# Mutating a nanobody against a DksA/TraR-type zinc finger protein

An arginine on a loop of the target shares one patch of surface with a loop glutamate and a helix bearing lysines and alanines. The target is a zinc finger DksA/TraR C4-type domain-containing protein from Candidatus Vogelbacteria, possibly a single domain of it, and the binder is a nanobody. All structures and binding effects here are inferred by computation, and none is observed experimentally.

Target sequence: MDTVKYQAKLEEEKVRLTEELEAIAEHRPEVPGDWQAKPESSDLSTRDDVAEKFEELEERRATEHTLENRLKEVTNALAKIKAGTFGLCEVGNEPIEEDRLAANPAARTCKAHLEDLNGNR

Starting nanobody: QVQLVESGGGLVQPRGSLRLSCAASGFTSSIFVVSWYRQAPGKEREMVSTIFVDSGFTNYSDSVKGRFTISRDNAKNTVYLHMNSLKPEDTAVYYCNADALFGSPWGQGTQVTVSS

Computed backbone of the complex, before any changes:
């Protein structure tokens, strides 16, 4: 299989995903702020602030998880190119459908085995 | 940061066996793929075998199929290359390589010499 075109697309996507993940990590404050500077009561504005902060953390974790999963898939596909196995289903070692690879160069399985990697933990 | 250390190389007789180890340390949960490569004097580095961590999918170059087996110890962050039926043509420095979230580090290499 001619992998040159797919490799270029995958490498470009890897760069973008890496930059996005690094930006998220640089903007994640983990050091406690001035919330411990004085005793605080559990008033309504404090509860609203805490709830909003948890929601932001959940959204950021979801975005990070999605990007990491995609980066894992892209890196896996680049590793398959290096290993000479690009385009092979990881479950059955059969060819992945060409239309599936054209739509997603990081596809790991053929259409018949879409869920097997998720189910084989 | 991931670091890799190969071990287990040495001098072996033809048709002998050897087990190479690739021990990973650091941020090892970020590793997706571990591969063995080899480089003989005056030749290009070539892929020998690959293992994909989460699927367990493995691949081998044609020159080693049926003789070499790659495996991973889930608990020890270590990948092995079990080499059987060794030939003088297998003489090379063997390197492991990991593909991880933020890099593709190499080990330092371990020499395998099969006497002719």
């Amino acid at each position: 299989m001619d992998t040159v075109k797919y490799q270029a697309k995958l490498e470009e996507e890897k760069v973008r995903l890496t930059e996005e993940l690094e930006a998220i990590a640089e903007h994640r404050p983990e050091v406690p702020g001035d919330w411990q500077a004085k005793p605080e009561s559990s008033d309504l504005s404090t509860r609203d602030d805490v709830a909003e902060k948890f929601e932001e953390l959940e959204e950021r974790r979801a975005t990070e998880h999605t990007l990491e999963n995609r980066l894992k898939e892209v890196t896996n596909a680049l590793a398959k190119i290096k290993a000479g196995t690009f385009g092979l289903c990881e479950v059955g070692n059969e060819p992945i459908e060409e239309d599936r690879l054209a739509a997603n160069p990081a596809a790991r399985t053929c259409k018949a085995h879409l869920e097997d990697l998720n189910g084989n933990r | 940061q991931v670091q890799l250390v190969e071990s287990g190389g040495g001098l072996v007789q033809p048709r002998g066996s050897l087990r190479l180890s690739c021990a990973a340390s650091g941020f090892t949960s970020s590793i997706f793929v571990v591969s063995w490569y080899r480089q003989a004097p005056g030749k290009e580095r070539e892929m020998v075998s690959t293992i994909f961590v989460d699927s367990g999918f493995t691949n081998y170059s044609d020159s080693v199929k049926g003789r070499f087996t790659i495996s991973r110890d889930n608990a020890k962050n270590t990948v092995y290359l079990h080499m059987n039926s060794l030939k003088p043509e297998d003489t090379a420095v063997y390197y492991c390589n990991a593909d991880a979230l933020f890099g593709s580090p190499w080990g330092q290499g371990t020499q395998v010499t099969v006497s002719s």

Residues are numbered sequentially along each chain, without an antibody numbering scheme. Every mutation is made in the nanobody and judged against the working design, the best so far, which at first is the starting sequence.

1. Does Asp54→Ser with Phe57→Asn enhance binding to the target? No, it is predicted to reduce binding. In CDR2, Asp54 forms salt bridges with the target's Lys72 and with Arg108, the loop arginine, while Phe57 rests against the target's Thr85 and Glu90. The variant has no reliable pose. Losing the charge or the ring could explain this.

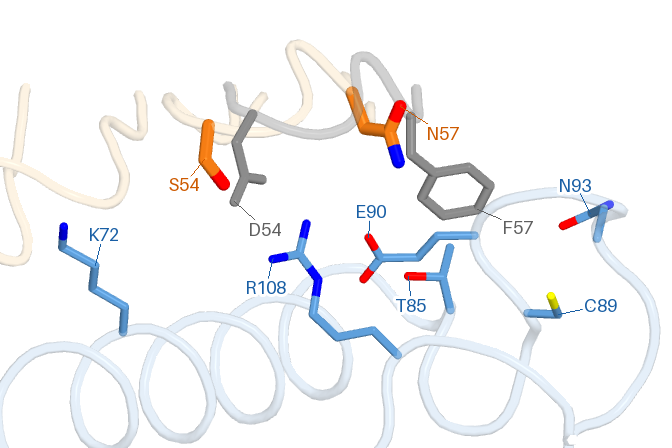
Phe57→Asn and Asp54→Ser near the target's Lys72, Thr85, Glu90 and Arg108, with old side chains gray, new ones orange and target residues blue. In every panel, a dashed line is a polar contact in that particular model; the discussion ignores those that don't recur across predictions.

2. How should the variant with Phe32→Tyr, Asp54→Tyr, Ser55→Glu and Phe57→Tyr rank against the working design? Below it in predicted binding. Phe32, in CDR1, lies on the target's Lys72 and Thr75, and Ser55 hydrogen-bonds to the target's Glu90. The variant cannot be placed with confidence. Removing Asp54's charge and putting an acid beside Glu90 are both plausible costs, but neither is isolated here.

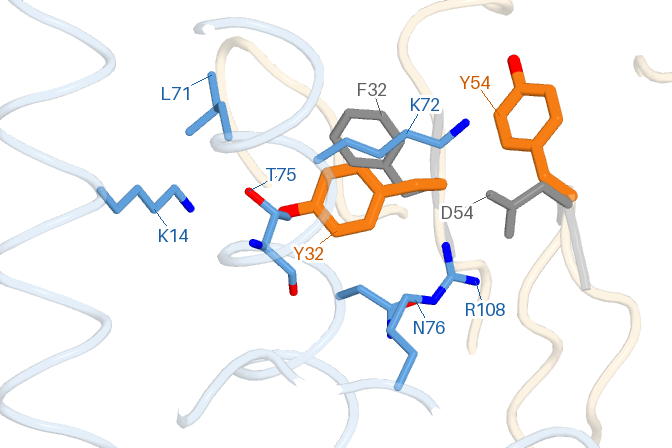
Phe32→Tyr and Asp54→Tyr, overlaid on the earlier design's pose, near the target's Lys72, Thr75 and Arg108.

3. Will the target be bound less tightly after Asn59→Lys? Yes, less tightly, the prediction says. Asn59, in CDR2, hydrogen-bonds to the backbone of the target's Ala83 and touches its Thr85. No dependable pose emerges with lysine. A long, positive side chain may be a poor match for a helix end that already carries the target's Lys80 and Lys82.

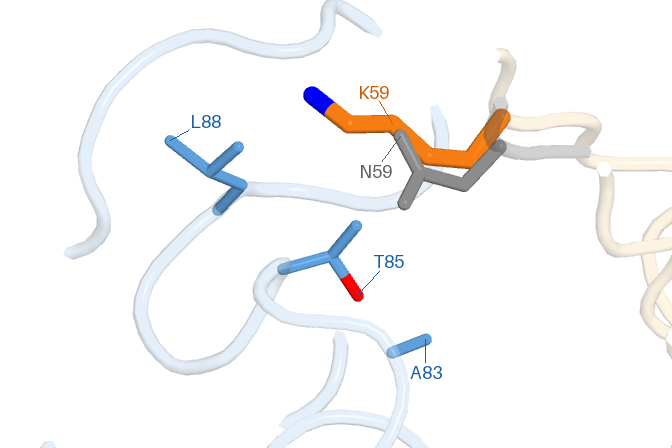
Asn59→Lys beside the target's Ala83, Thr85 and Leu88.

4. Which direction does affinity move with Ser55→Tyr, Phe57→Leu, Asp99→Tyr and Ser104→Gly? Downward, by prediction. Besides altering two CDR2 contacts with the target's Glu90, this set removes the CDR3 salt bridge from Asp99 to the target's Lys82. Ser104 only grazes the target's Lys14. The variant's placement is uncertain, and the loss cannot be assigned to one mutation.

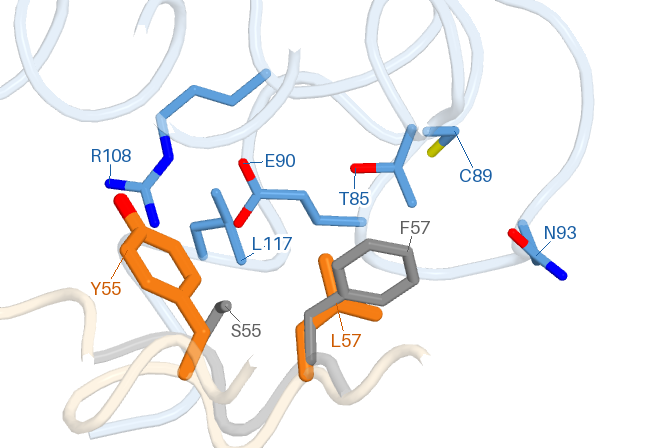
Ser55→Tyr and Phe57→Leu, overlaid on the earlier design's pose, near the target's Thr85, Glu90 and Arg108.

5. Is Ser55→Tyr alone affinity-enhancing, affinity-reducing or affinity-neutral? Affinity-reducing, as computed. Serine reaches the target's Glu90 with a hydroxyl held close to the backbone. Tyrosine carries its hydroxyl beyond a bulky ring, and the variant finds no convincing pose. The inference is that this position has little room.

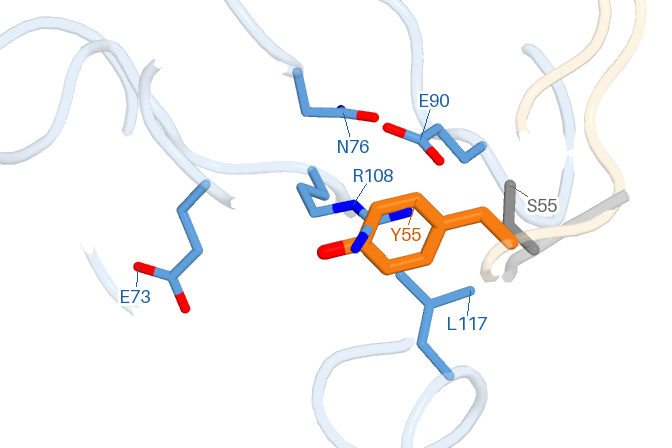
Ser55→Tyr, overlaid on the earlier design's pose, near the target's Asn76, Glu90 and Arg108.

6. If Asp54→Tyr were the only difference from the working design, would binding remain the same? No, it is expected to decrease. A neutral ring cannot replace the salt bridges to the target's Lys72 and Arg108, and the modelled complex becomes unreliable. This single mutation suggests that the two positive residues favor an acidic partner, although added bulk may also matter.

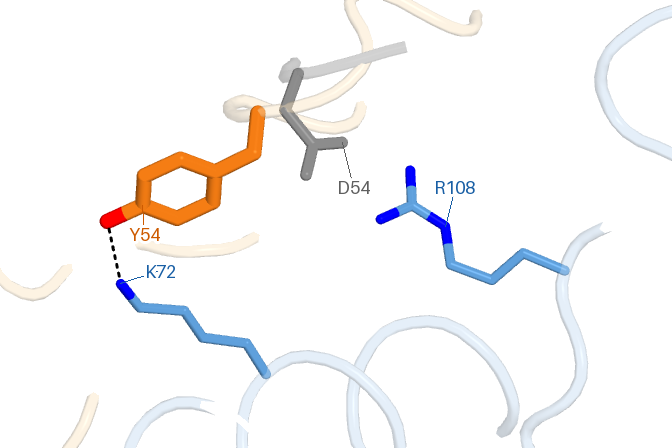
Asp54→Tyr beside the target's Lys72 and Arg108.

7. Does combining Phe32→Leu, Phe52→Tyr, Phe57→Tyr and Leu101→Lys enhance binding? No, predicted binding falls. Phe52, in CDR2, covers the target's Asn76, Ala79 and Lys80, while Leu101, in CDR3, brushes the target's Glu68 and Leu71. All three phenylalanines involved are contact residues, and the variant has no trustworthy pose to show which change matters.

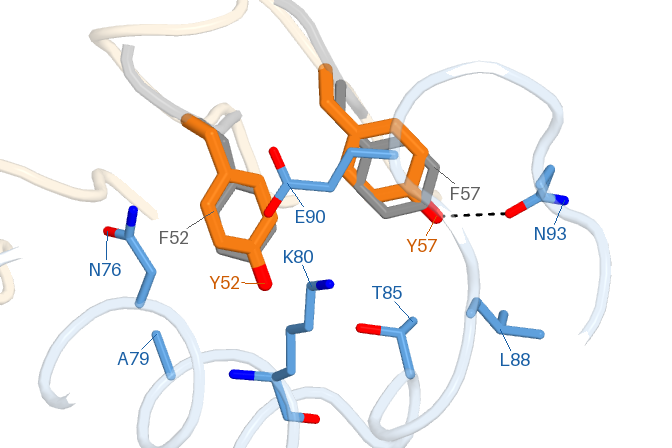
Phe52→Tyr and Phe57→Tyr near the target's Asn76, Ala79, Lys80 and Glu90.

8. Where should Phe57→His with Asp99→Gly rank against the working design? Below it in predicted affinity. Histidine offers the target's Thr85 and Glu90 a smaller, more polar ring. Glycine gives up the side chain with which Asp99 touches the target's Thr75 and pairs with Lys82. Either could contribute, and no clear binding arrangement is found.

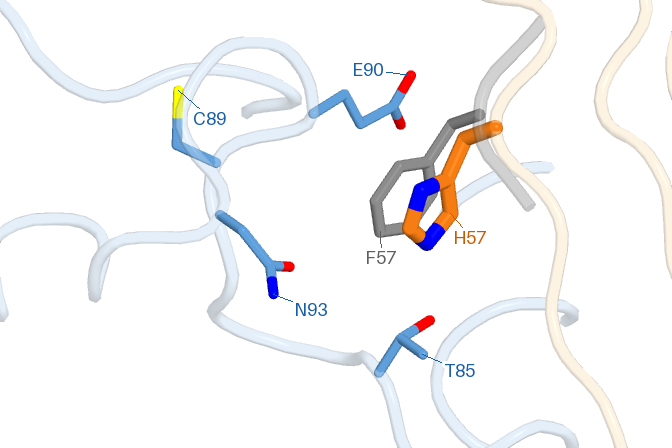
Phe57→His near the target's Thr85, Glu90 and Asn93.

9. Will the target be bound less tightly after Phe52→Gln and Phe57→Tyr? No, it is predicted to be bound far more tightly. Gln52 keeps contact with the target's Asn76, leaves Ala79 and Lys80, and hydrogen-bonds to Glu90 and Arg108. Tyr57 stays on the target's Glu90 and exchanges Thr85 for Lys80. The nanobody's Val33 gains contact with Asn76, while its Ser55 loses the bond to Glu90. A slimmer residue at 52 may let CDR2 settle better, but the credit belongs to the pair, and both mutations enter the working design.

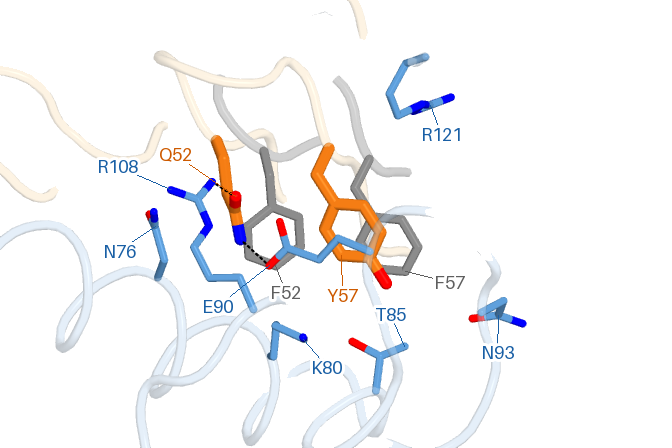
Phe52→Gln and Phe57→Tyr among the target's Asn76, Lys80, Glu90 and Arg108.

10. Which way does affinity move with Asp54→Ser, Ser55→Ile, Leu101→Val and Phe102→Leu? Sharply downward, in the prediction. Asp54 holds the target's Lys72 and Arg108, despite the like charge of Glu73 nearby, and Ser55 now also bonds to Arg108. In CDR3, Leu101 meets the target's Glu68, and Phe102 its Leu21 and Glu22. The variant has no credible pose, perhaps because it strips two partners from Arg108 while shrinking both CDR3 contacts.

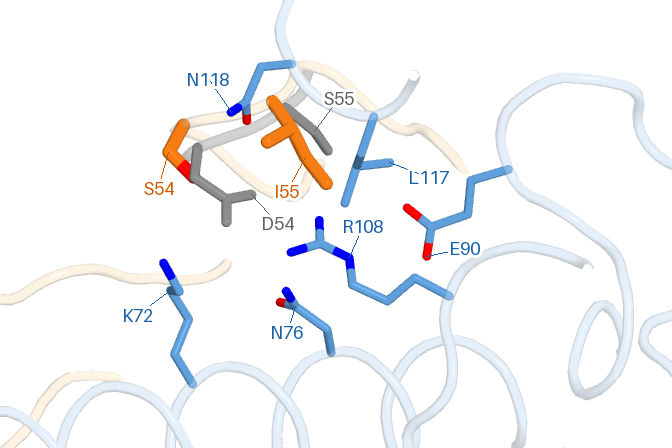
Asp54→Ser and Ser55→Ile, overlaid on the earlier design's pose, near the target's Lys72, Glu90 and Arg108.

11. Is Asn59→Leu enhancing, reducing or neutral for affinity? Strongly reducing, by prediction. In the working design, Asn59 sits against the target's Ala83 and hydrogen-bonds to its Thr85. Leucine is similar in size but cannot make that bond, and the variant's position on the target is unresolved. With these neighbors, the polar contact appears to matter.

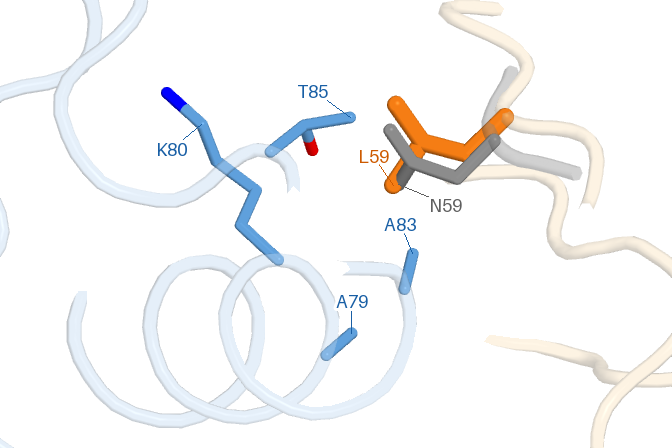
Asn59→Leu near the target's Ala79, Lys80, Ala83 and Thr85.

12. If Phe32→Tyr, Ser55→Gly, Asn59→Leu and Leu101→Phe were the only differences, would binding remain the same? No, a large decrease is predicted. The set adds a hydroxyl where Phe32 covers the target's Leu71, Lys72 and Thr75, enlarges the residue beside its Glu68, and removes hydrogen bonds to Arg108 and Thr85. No firm pose results. Asn59→Leu is already costly alone in this design, so little can be said of the other three.

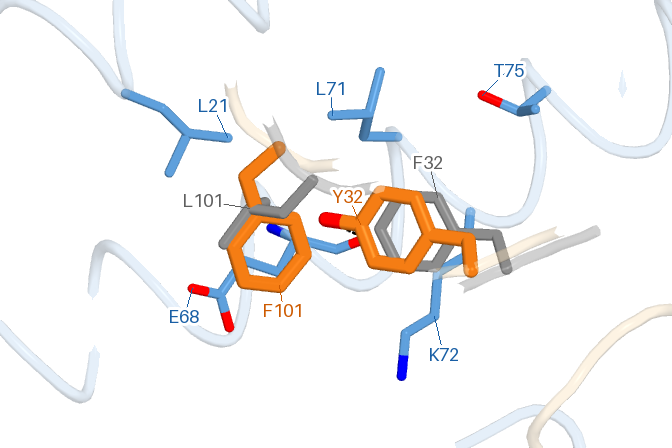
Phe32→Tyr and Leu101→Phe near the target's Glu68, Leu71, Lys72 and Thr75.

13. Do Val34→Met, Gln52→Glu, Val53→Thr and Phe102→Ile together enhance binding? No, they greatly reduce predicted binding, and the variant cannot be reliably positioned. Neither valine has a lasting target contact, though both could help shape their loops. Glutamate at 52 would put a negative charge where glutamine bonds to the target's Glu90, and isoleucine removes the ring lying on its Leu21 and Glu22. These effects cannot be separated.

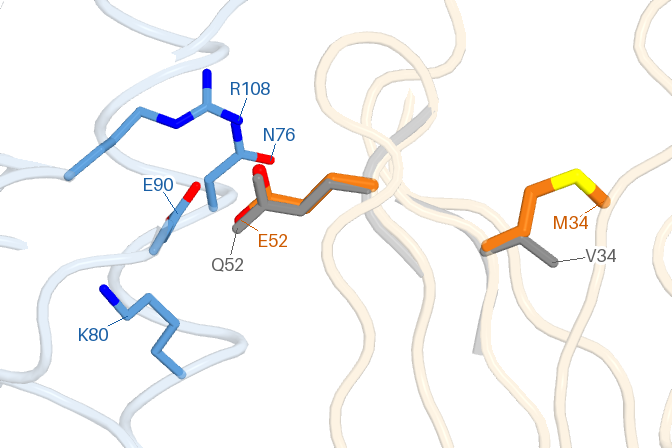
Gln52→Glu and Val34→Met, overlaid on the earlier design's pose, with the target's Asn76, Glu90 and Arg108.

14. How should Gln52→Leu rank against the working design? Above it in predicted binding. Leucine gives up the hydrogen bonds to the target's Glu90 and Arg108 and lies against Asn76 and Lys80. The nanobody's Ser55 regains its bond to Glu90 and its Tyr57 bonds to the target's Asn93, although Asp54 comes near the like-charged Glu90. A medium-sized nonpolar residue seems to fit the helix while leaving the polar contacts to its neighbors. Leu52 joins the working design.

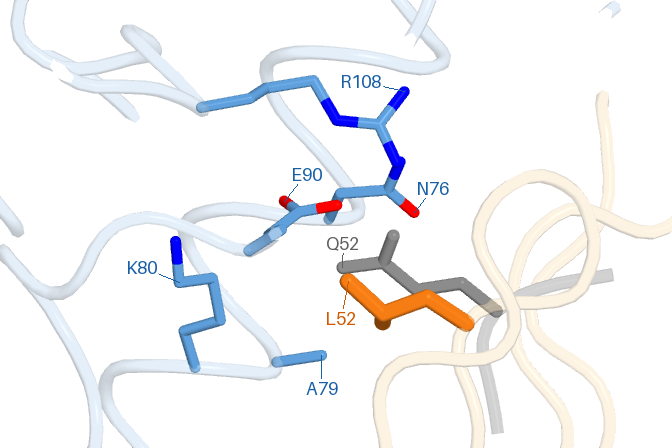
Gln52→Leu among the target's Asn76, Lys80, Glu90 and Arg108.

15. Will the target be held less tightly after Leu52→Gln and Phe102→Leu? Yes, a looser hold is predicted. Gln52 recovers its bonds to the target's Glu90 and Arg108 but loses Lys80. The nanobody's Ser55 lets go of Glu90, and Asp54 moves away from it. Leu102 does not maintain the ring's contacts with the target's Leu21 and Glu22. Undoing the previous mutation could itself explain the decline.

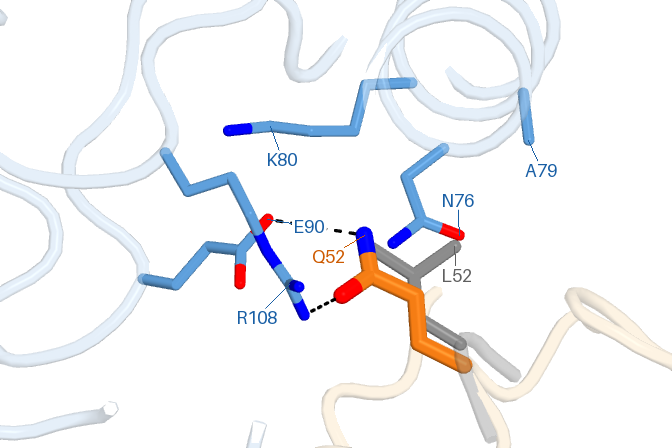
Leu52→Gln near the target's Asn76, Lys80, Glu90 and Arg108.

16. Which direction does affinity move with Leu52→Glu? Far downward, as modelled. Leucine's contacts with the target's Asn76 and Lys80 give way to an undetermined pose. Although the target's Lys80 and Arg108 are close, so is its Glu90. Repulsion and the cost of burying a charge may explain why glutamate fares so poorly where the similarly sized glutamine is accommodated.

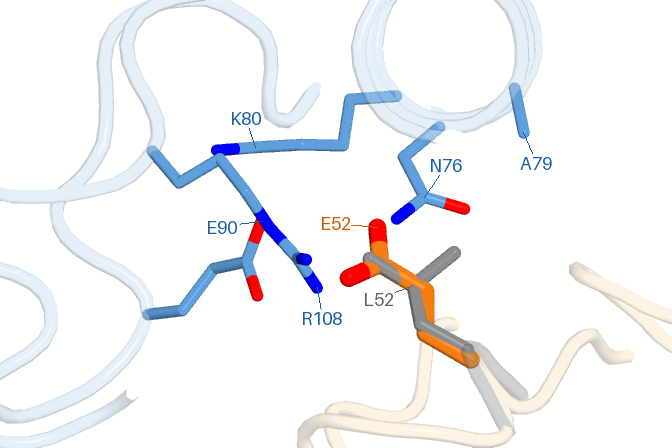
Leu52→Glu, overlaid on the earlier design's pose, near the target's Lys80, Glu90 and Arg108.

17. Is the set Val33→Asn, Ser55→Asn, Asn59→Leu and Leu101→Ile enhancing, reducing or neutral? It is predicted to enhance affinity. In CDR1, Asn33 trades valine's packing on the target's Asn76 and Ala79 for a hydrogen bond to Asn76. Asn55 keeps the bond to the target's Glu90, and Ile101 stays on Glu68. Leu59 leaves the target's Thr85 and spreads over Ala79, Lys80 and Ala83, a surface suited to a nonpolar side chain. The nanobody's Leu52 loses Lys80, and its Asp54 draws away from Glu90. Asn59→Leu is harmful alone in trial 11, so its effect apparently depends on its neighbors. All four mutations are carried forward, with none individually credited.

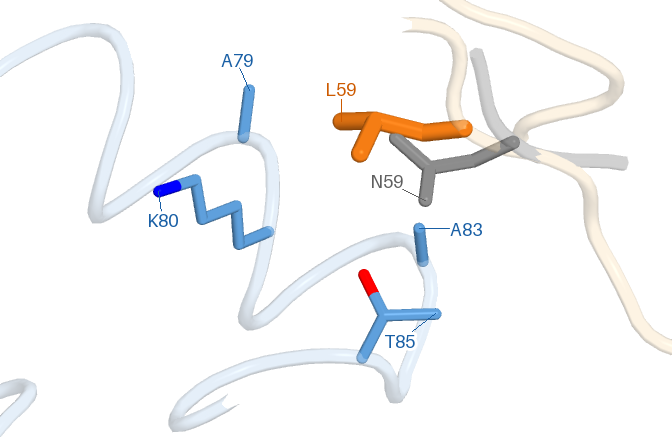
Asn59→Leu with the target's Ala79, Lys80, Ala83 and Thr85.

18. If Thr50→Asn and Phe102→Tyr were the only differences, would binding remain the same? Yes, it is expected to stay about the same. Either residue at CDR2 position 50 only skims the target's Ala79. Tyr102 leaves the target's Leu21 and Glu22 and just reaches Glu68, while the nanobody's framework Met47 gains contacts with the target's Ala79 and Lys82. The gains and losses may cancel, and the working design is unchanged.

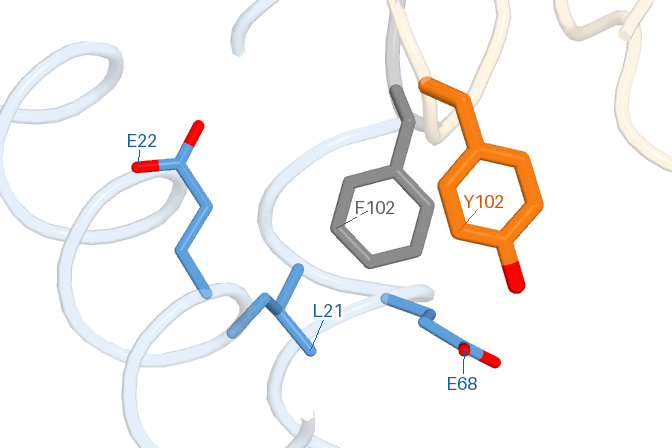
Phe102→Tyr near the target's Leu21, Glu22 and Glu68.

The best design overall comes from trial 17 and carries Val33→Asn, Phe52→Leu, Ser55→Asn, Phe57→Tyr, Asn59→Leu and Leu101→Ile. It is predicted to bind far better than the starting nanobody, and its interface is modelled with confidence.

Final nanobody: QVQLVESGGGLVQPRGSLRLSCAASGFTSSIFNVSWYRQAPGKEREMVSTILVDNGYTLYSDSVKGRFTISRDNAKNTVYLHMNSLKPEDTAVYYCNADAIFGSPWGQGTQVTVSS

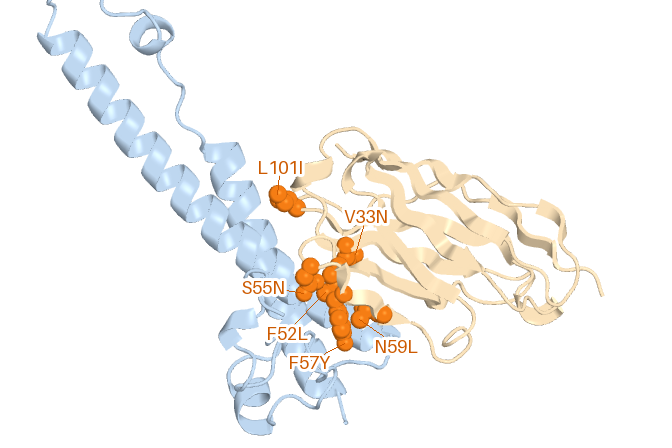
The whole final complex, with the target pale blue, the nanobody pale orange and side chains that differ from the start as orange spheres.

The predictions favor a binder whose CDR2 carries much of the interface. They favor aspartate at 54, facing the target's Lys72 and Arg108, and a compact hydrogen-bonding residue at 55, serine or asparagine, facing Glu90. At 52, leucine against the target's Asn76 outranks glutamine. Tyrosine at 57 lies on the target's Glu90 and bonds to Asn93, though it is never tested alone.

Along the target's helix, the favored design sets Ile101 on Glu68, Phe32 on Leu71, Lys72 and Thr75, and Asp99 on Thr75. Its Asn33 bonds to Asn76, its Leu59 covers Ala79, Lys80 and Ala83, and its Met47 also meets Ala83. The nanobody's Phe102 reaches the target's Leu21 and Glu22, but that contact may be replaceable.

The predictions argue against glutamate at 52, tyrosine at 54 or 55, and lysine at 59. Leucine at 59 is favored only in the company of the later mutations, so the choice there is best made together with the surrounding residues.